# Editing a nanobody against a lactonase

A glycine, flanked by an alanine and an isoleucine, sits midway along a loop of the target, an N-acyl homoserine lactonase family protein from Bacillota. The binder is a 124-residue nanobody, numbered sequentially rather than by an antibody scheme. All structures and binding changes here are computed, not measured.

Target sequence: MKMYVLDNGVIRIISDNKVTGGGTADIPIHSFLFDTPEGYVLFDTGCDPDGMSGAWPAHMQVNPYIAGENGYVQERLAQLGLACDDIRYVVVSHLHIDHAGGLKFFPNAEVIVSRTELCKTLRDYVRRDFSGFHMQSDIESWLKAEIRWRPVPEDIEEFTLLPGLRILNFGPGHSYGMLGILAELDSGAKYLLAADTIYTKEHIGPPVQIAGIAYDAKGYVKTVERIVQRSQDEGADILFGHDMEQFRTLTKSMEGYYD

Starting nanobody: DVQLVESGGGLVQPGGSLRLSCAYSGSGYILNEADWYRQAPGKERELVAGILVNRGDDADSTNYADSVKGRFTISRDSAKNTVYLQMNSLKPEDTAVYYCNANLALLHFSGNYWGQGTQVTVSS

In silico complex, binder last:
């Protein structure tokens, strides 16, 4: 199978000098497309195109999301000659603002998500609790699109979705329930897609550094340790959730792919 | 910028109680974990209590130095952006400056922040 790295733009941090060093810092937002003999698989969906224009609450707009040219997930797919309806599976690492915002464009895909993530996100919606990174507008868009959920039960630690694509269920950590992918490409190269379980290489430590929000800090640390061990056992390269240094080294979908 | 402010210190008799507060400020900051440290004159700063936040139905994870187990309780109130240290059955050896350290998240980043400290004095 082939893997495409989809550039979904940046969040530009301007409100924290500790983070920016006194200026701005750009956080890459990205997703991955797998072209397999058994269909296309998308890992994460980026941000909602309507977010910065009013769908998100004001405090989520303080550090602006900048999609860039063709940065929304549906636009990156179109550049590859794909319609959203060509996607067989969407795997979402979790349901935060920058990972599930484009999910509404995939009503005909089977959506693989942690059951805990889905259930607790919907509980937050019912309780009107929008204090975290689960957007009310995203949730409403999924309900309206009638998304075809395939929840992964808590007792399933991993499974094979398609040949060469293993879904890793990390449980609670960065969010209520985190999923990752272990992919083996045509060359035999292996990648472990960590998403927000590990933001950058530096957060591995030792000691493990919590990056961003952690819904379960103990679970976060255990997940990082599990990923590092699995990466070593498999000889897999870890692809981080929001590491600009790594991201700059990656071939983007408009330039090529990995095989 | 984030500010951490400890309060609630003071003079107390042996066997007495105090509650320390660590209030964190800054728009949009969310607590991931917090620790209380203390430093007596001429001694190194030592960890007293820690809390790891859990935002689900499960309880937060807490830990304590052996010297304070059963006497001190760390807790938080997320609605007030505050971490507490309830100190009971105070002893003269608990006399120190108490410092709060908090890991606070803003969007995709987090960092560790220190307060200025609050003096606790247990008169013998």
């Amino acid at each position: 199978m082939k893997m495409y790295v989809l550039d979904n733009g940046v969040i530009r941090i301007i409100s924290d000098n500790k983070v920016t060093g006194g200026g701005t810092a750009d956080i890459p937002i990205h997703s991955f497309l797998f072209d397999t003999p058994e269909g296309y698989v998308l890992f994460d969906t980026g941000c909602d195109p309507d977010g910065m224009s009013g769908a998100w609450p004001a405090h989520m707009q303080v550090n602006p999301y900048i999609a860039g040219e063709n940065g929304y997930v549906q636009e990156r797919l179109a550049q590859l000659g794909l319609a959203c309806d060509d996607i067989r599976y969407v795997v979402v690492s979790h349901l935060h603002i920058d990972h599930a915002g484009g999910l509404k464009f995939f009503p005909n895909a089977e959506v693989i998500v942690s059951r805990t993530e889905l259930c607790k996100t919907l509980r937050d919606y019912v309780r009107r609790d929008f204090s975290g990174f689960h957007m009310q507008s995203d949730i409403e868009s999924w309900l309206k699109a009638e998304i075809r959920w395939r929840p992964v039960p808590e007792d399933i630690e991993e499974f094979t979705l398609l040949p060469g694509l293993r879904i890793l269920n990390f449980g609670p950590g960065h969010s209520y329930g985190m999923l990752g992918i272990l992919a083996e490409l045509d060359s035999g190269a292996k990648y472990l897609l960590a998403a927000d379980t590990i933001y950058t290489k530096e957060h591995i430590g030792p000691p493990v550094q919590i990056a961003g929000i952690a819904y379960d800090a103990k679970g976060y640390v255990k997940t990082v340790e599990r990923i590092v061990q699995r990466s070593q056992d498999e000889g897999a390269d870890i692809l981080f959730g929001h590491d600009m240094e790594q991201f700059r080294t990656l071939t983007k979908s408009m330039e090529g792919y990995y095989d | 910028d984030v500010q951490l402010v400890e309060s609630g210190g003071g003079l107390v008799q042996p066997g007495g109680s105090l509650r320390l507060s660590c209030a964190y400020s800054g728009s949009g900051y969310i607590l991931n974990e917090a620790d209380w440290y203390r430093q007596a004159p001429g001694k190194e700063r030592e960890l007293v209590a820690g809390i790891l936040v859990n935002r689900g139905d499960d309880a937060d994870s807490t830990n304590y130095a052996d010297s304070v187990k059963g006497r001190f309780t760390i807790s938080r109130d997320s609605a007030k952006n505050t971490v507490y240290l309830q100190m009971n059955s105070l002893k003269p050896e608990d006399t120190a400056v108490y410092y709060c350290n908090a890991n606070l998240a803003l969007l995709h980043f987090s960092g560790n922040y220190w307060g200025q400290g609050t003096q606790v004095t247990v008169s013998s």

Each trial edits the baseline, the best nanobody so far.

## 1. What follows from tyrosine 29 to arginine, asparagine 32 to arginine and glycine 56 to tyrosine?

Predicted affinity decreases. In the baseline's CDR1, Tyr29 hydrogen-bonds to target Asp16, and Asn32 to the backbone of target Gly212 and Ala214. Gly56, in CDR2, only grazes the target. The variant cannot be placed reliably, so any of these edits could be responsible.

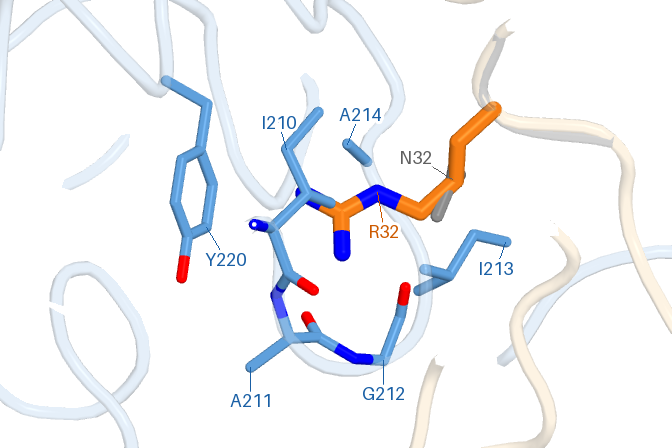
Asparagine 32 to arginine, laid onto the earlier pose near target Gly212 and Ala214, with the old side chain gray, the new orange and target residues blue. Throughout, dashed lines are the polar contacts of just the one model drawn; the discussion ignores those that don't recur across predictions.

## 2. How about tyrosine 29 to serine, asparagine 32 to histidine, glycine 56 to asparagine and leucine 106 to asparagine?

This variant underperforms in silico, with no dependable pose. Leu106, in CDR3, has little contact to lose. Serine may be too short to reach target Asp16, and histidine may not reproduce Asn32's bonds to the target backbone.

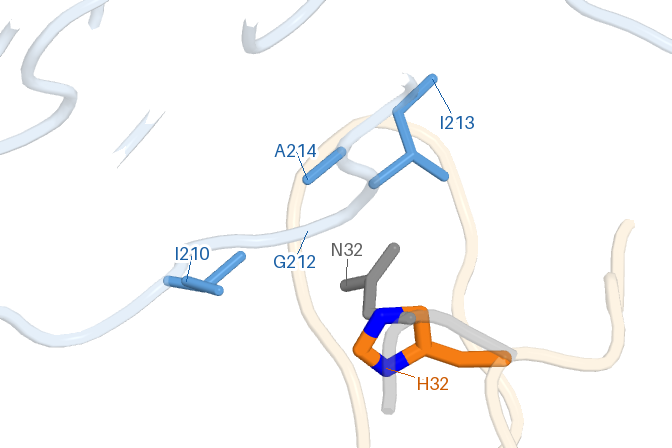
Asparagine 32 to histidine, with target Ile210, Gly212, Ile213 and Ala214.

## 3. What do leucine 52 to tyrosine and leucine 106 to asparagine do?

Predicted affinity increases greatly, and both edits enter the baseline. In CDR2, Leu52 rests against target Ala217, while Tyr52 also reaches Lys218, plausibly because its ring covers more of that helix. Asn106 merely brushes the target. Elsewhere, binder Asn103 gains a hydrogen bond to target Ile210's backbone. Neither edit is tested alone.

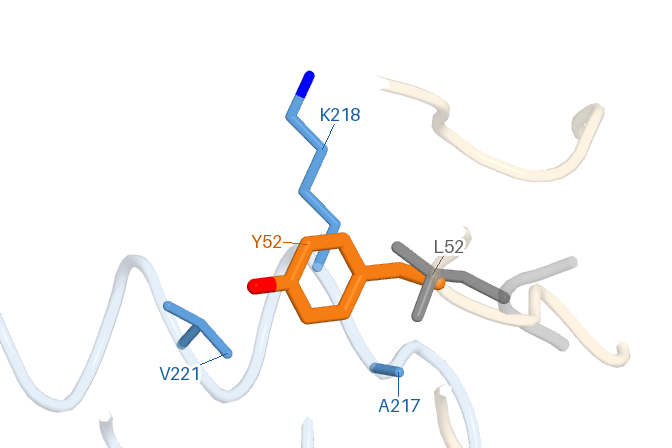
Leucine 52 to tyrosine, with target Ala217, Lys218 and Val221.

## 4. What comes of asparagine 103 to arginine, alanine 105 to leucine, phenylalanine 109 to asparagine and tyrosine 113 to arginine?

The variant underperforms badly in silico, and its placement is uncertain. Within CDR3, the edits replace Asn103's bonding amide, enlarge Ala105 where it meets target Gly212, and remove Phe109's ring from target Asp16. Tyr113 has no steady contact beforehand. Crowding or lost packing could be responsible.

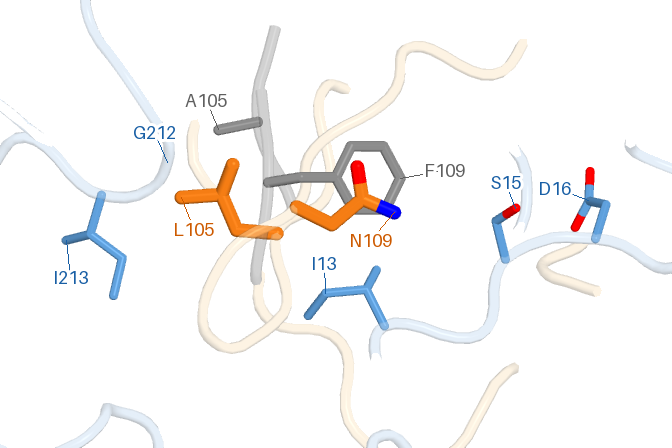
Phenylalanine 109 to asparagine and alanine 105 to leucine, with target Ile13, Asp16, Gly212 and Ile213.

## 5. Where do leucine 107 to aspartate and serine 110 to histidine lead?

Predicted affinity holds about level, so the baseline stays. In CDR3, Asp107 lies against target Phe133 just as Leu107 does. His110 keeps serine's hydrogen bond to target Gly212's backbone but trades the one to Ile210 for one to His203, perhaps an even exchange.

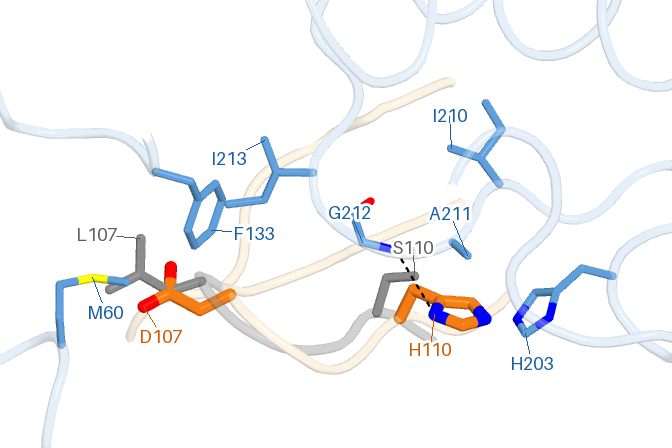
Serine 110 to histidine and leucine 107 to aspartate, with target Phe133, His203, Ile210 and Gly212.

## 6. What happens with isoleucine 30 to methionine, asparagine 54 to serine and histidine 108 to tyrosine?

The variant outperforms the baseline in silico and replaces it. Met30 keeps isoleucine's contact with target Ile213, and position 54 remains peripheral. His108 touches target Ile13 and hydrogen-bonds to Asn63, whereas Tyr108 simply leans on Asn63. Binder Arg55 gains packing against target Ile213, but these contacts do not clearly explain the improvement.

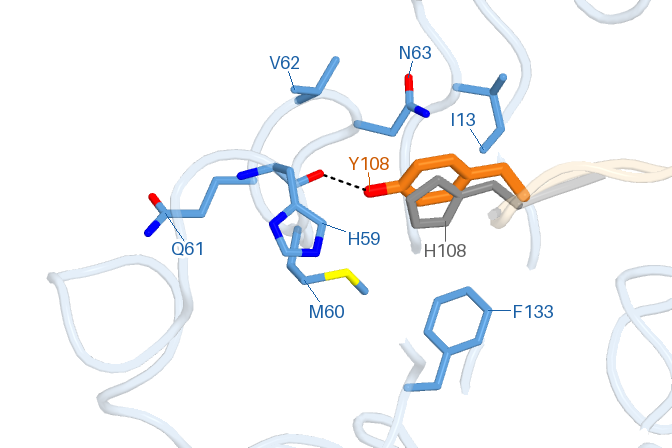
Histidine 108 to tyrosine, with target Ile13, Met60, Asn63 and Phe133.

## 7. How do asparagine 32 to histidine and arginine 55 to tyrosine fare?

Predicted affinity decreases sharply, and no trustworthy pose emerges. In the baseline, Asn32 hydrogen-bonds to the backbone of target Gly212 and Ala214, while Arg55 bonds to Ala214 and Tyr215 and lies along Ile213. Rigid rings may fit this loop poorly, though neither edit is isolated.

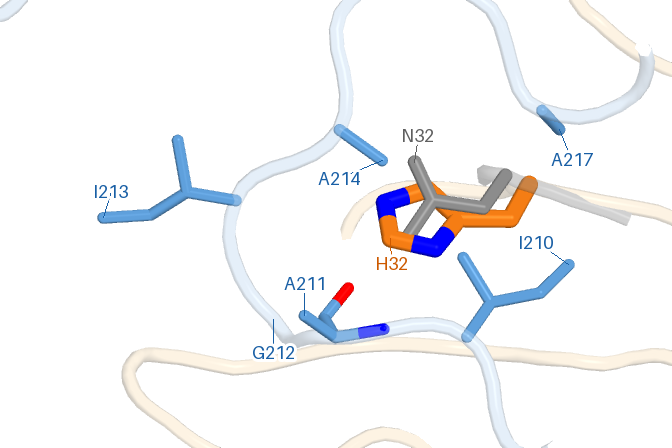
Asparagine 32 to histidine, with target Ile210, Gly212, Ala214 and Ala217.

## 8. And arginine 55 to methionine, leucine 107 to asparagine, phenylalanine 109 to tryptophan and tyrosine 113 to glutamate?

Predicted affinity is essentially unchanged, as is the baseline. Met55 loses the bond to target Ala214 but preserves the packing and the backbone bond to Tyr215, suggesting that a flexible chain can serve without charge. Asn107 still meets target Phe133, Trp109 keeps target Val19 while trading Asp16 for Lys18, and Glu113 makes no lasting contact.

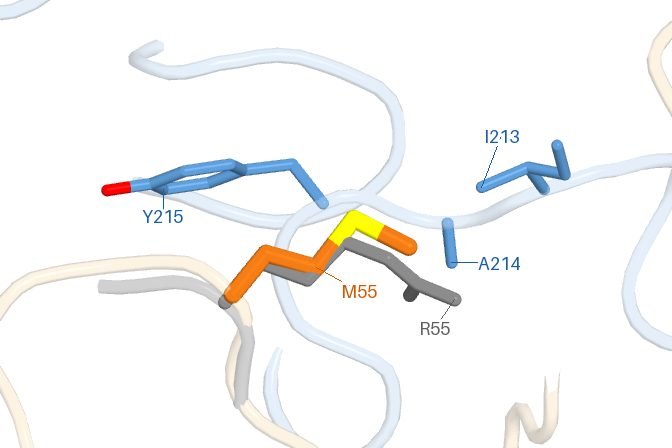
Arginine 55 to methionine, with target Ile213, Ala214 and Tyr215.

## 9. What results from tyrosine 52 to asparagine, alanine 105 to glycine and tyrosine 108 to histidine?

The design underperforms by a wide margin in silico, leaving its pose unresolved. Every edit shrinks a packing side chain: Tyr52 against target Ala217, Lys218 and Val221, Ala105 against Gly212 and Ile213, and Tyr108 against Asn63. Lost nonpolar surface is a plausible cause.

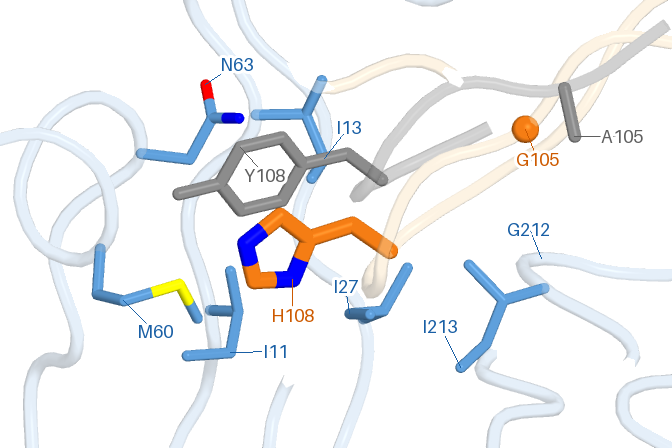
Tyrosine 108 to histidine and alanine 105 to glycine, with target Ile13, Asn63, Gly212 and Ile213.

## 10. What about glycine 56 to asparagine, asparagine 103 to threonine, serine 110 to lysine and asparagine 112 to leucine?

Predicted affinity decreases steeply, and the pose shifts. Thr103 loses the bond to target Ile210, and Lys110 loses serine's bond to Gly212 while adding one to Ala211. Asn56 gains a backbone bond to target Lys120, and Leu112 has no steady partner. Binder Asn32 also lets go of target Ala214, so a disrupted hold on the loop may outweigh the gains.

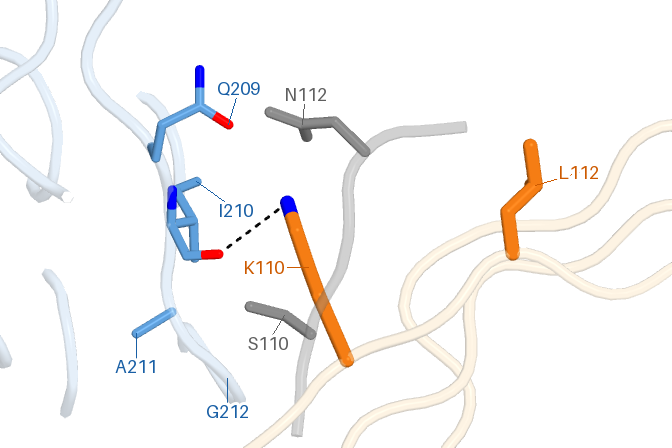
Serine 110 to lysine and asparagine 112 to leucine, with target Gln209 through Gly212.

## 11. What is the effect of glycine 56 to arginine, alanine 105 to isoleucine and tyrosine 108 to phenylalanine?

In silico, the variant underperforms heavily and cannot be positioned with confidence. Arginine adds bulk where Gly56 skims target Tyr215, isoleucine may crowd target Gly212 and Ile213, and phenylalanine removes the hydroxyl from a ring beside target Asn63. Their effects cannot be separated.

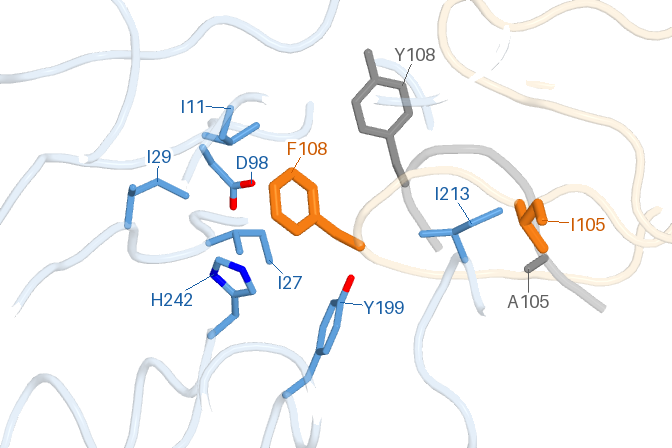
Tyrosine 108 to phenylalanine and alanine 105 to isoleucine, with target Ile11, Ile27, Tyr199 and Ile213.

## 12. How do asparagine 103 to tyrosine and alanine 105 to isoleucine compare?

Predicted affinity decreases greatly, again without a reliable pose. Both edits add bulk against the target loop, where Asn103 bonds to Ile210 and Ala105 touches Gly212 and Ile213. Variants with larger and smaller residues at 105 have all fared poorly, hinting at a close fit, though other edits always accompany them.

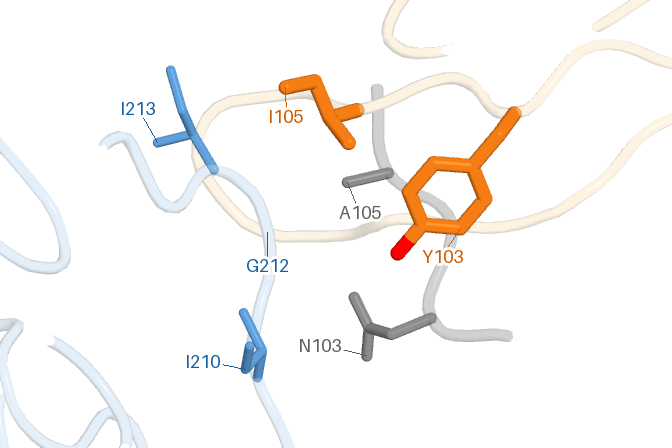
Alanine 105 to isoleucine and asparagine 103 to tyrosine, with target Ile210, Gly212 and Ile213.

## 13. What follows from glutamate 33 to glutamine, aspartate 35 to phenylalanine, aspartate 58 to glutamate and glycine 111 to asparagine?

Predicted affinity increases, and all four edits join the baseline. In CDR1, Glu33 only grazes the target, but Gln33, whose amide can donate hydrogen bonds, binds target Gln209 and Ile210's backbone. Phe35 meets target Pro207, which Asp35 does not reach. Glu58 approaches the like-charged target Asp16's counterpart at the other side of the site, Asp216, a possible cost, while Asn111 makes little contact. The pose shifts, and binder Tyr52 now bonds to target Val208's backbone. Wider coverage of the loop may explain the gain.

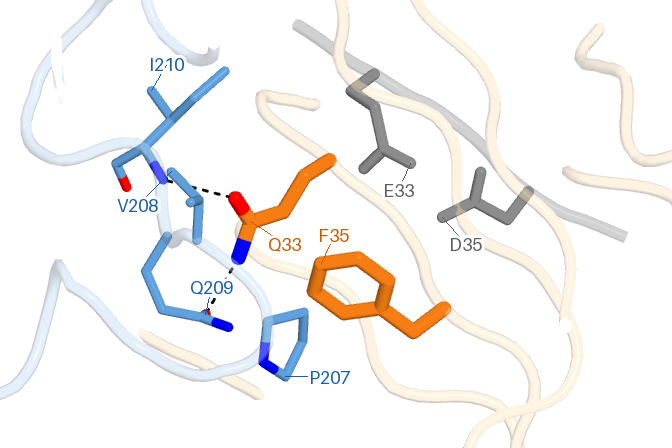
Glutamate 33 to glutamine and aspartate 35 to phenylalanine, with target Pro207 through Ile210.

## 14. What do glycine 56 to serine and phenylalanine 109 to leucine do?

The variant underperforms severely in silico. Ser56 keeps glycine's backbone bond to target Tyr215 and adds packing, while Leu109 touches the same target residues as phenylalanine: Ile13, Asp16 and Val19. Nearby, binder Ser54 loses its bond to target Ala217, and Arg55 rearranges. The contacts explain little, though serine may strain CDR2 or leucine may fill its space less fully.

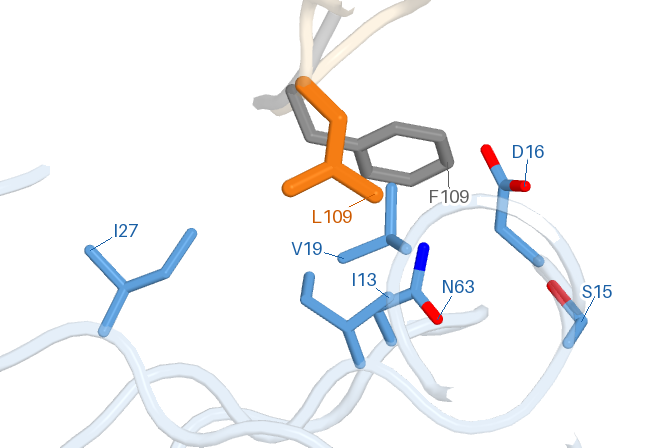
Phenylalanine 109 to leucine, with target Ile13, Asp16 and Val19.

## What does this target want from a binder?

The best design comes from trial 13 and carries the edits of trials 3 and 6 too. It far outperforms the start in silico, with a confidently predicted interface.

Final nanobody: DVQLVESGGGLVQPGGSLRLSCAYSGSGYMLNQAFWYRQAPGKERELVAGIYVSRGDEADSTNYADSVKGRFTISRDSAKNTVYLQMNSLKPEDTAVYYCNANLANLYFSNNYWGQGTQVTVSS

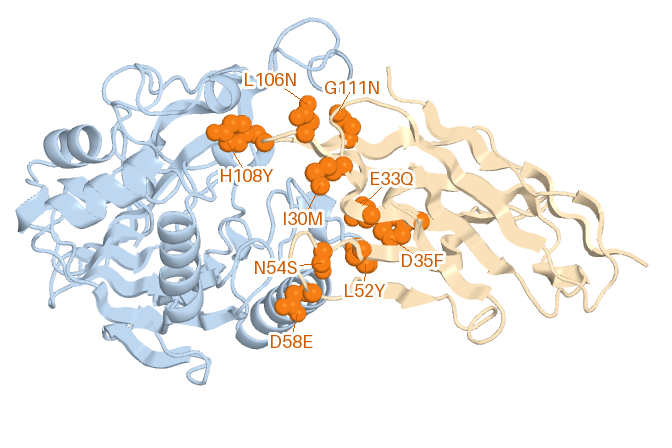
The final complex, target pale blue and binder pale orange, with side chains that differ from the start as orange spheres.

The predictions favor following the target loop from Pro207 to Asp216 with hydrogen bonds to its backbone, supplied by binder amides at 32 and 33 and by the main chain at 55 and 56. They also favor aromatic cover: Phe35 on target Pro207, Tyr52 on Val208, Ile210 and Val221, Tyr108 on Ile11, Met60, Ile97 and Phe133, and Phe109 on Ile13 and Val19. Binder Tyr29 adds a hydrogen bond to target Asp16.

Binder position 107 appears to tolerate polar residues, 55 methionine and 109 tryptophan. The predictions argue against replacing Asn32, Gly56, Asn103 or Ala105, or shrinking the rings at 52, 108 and 109, although every such lesson rests on combined edits.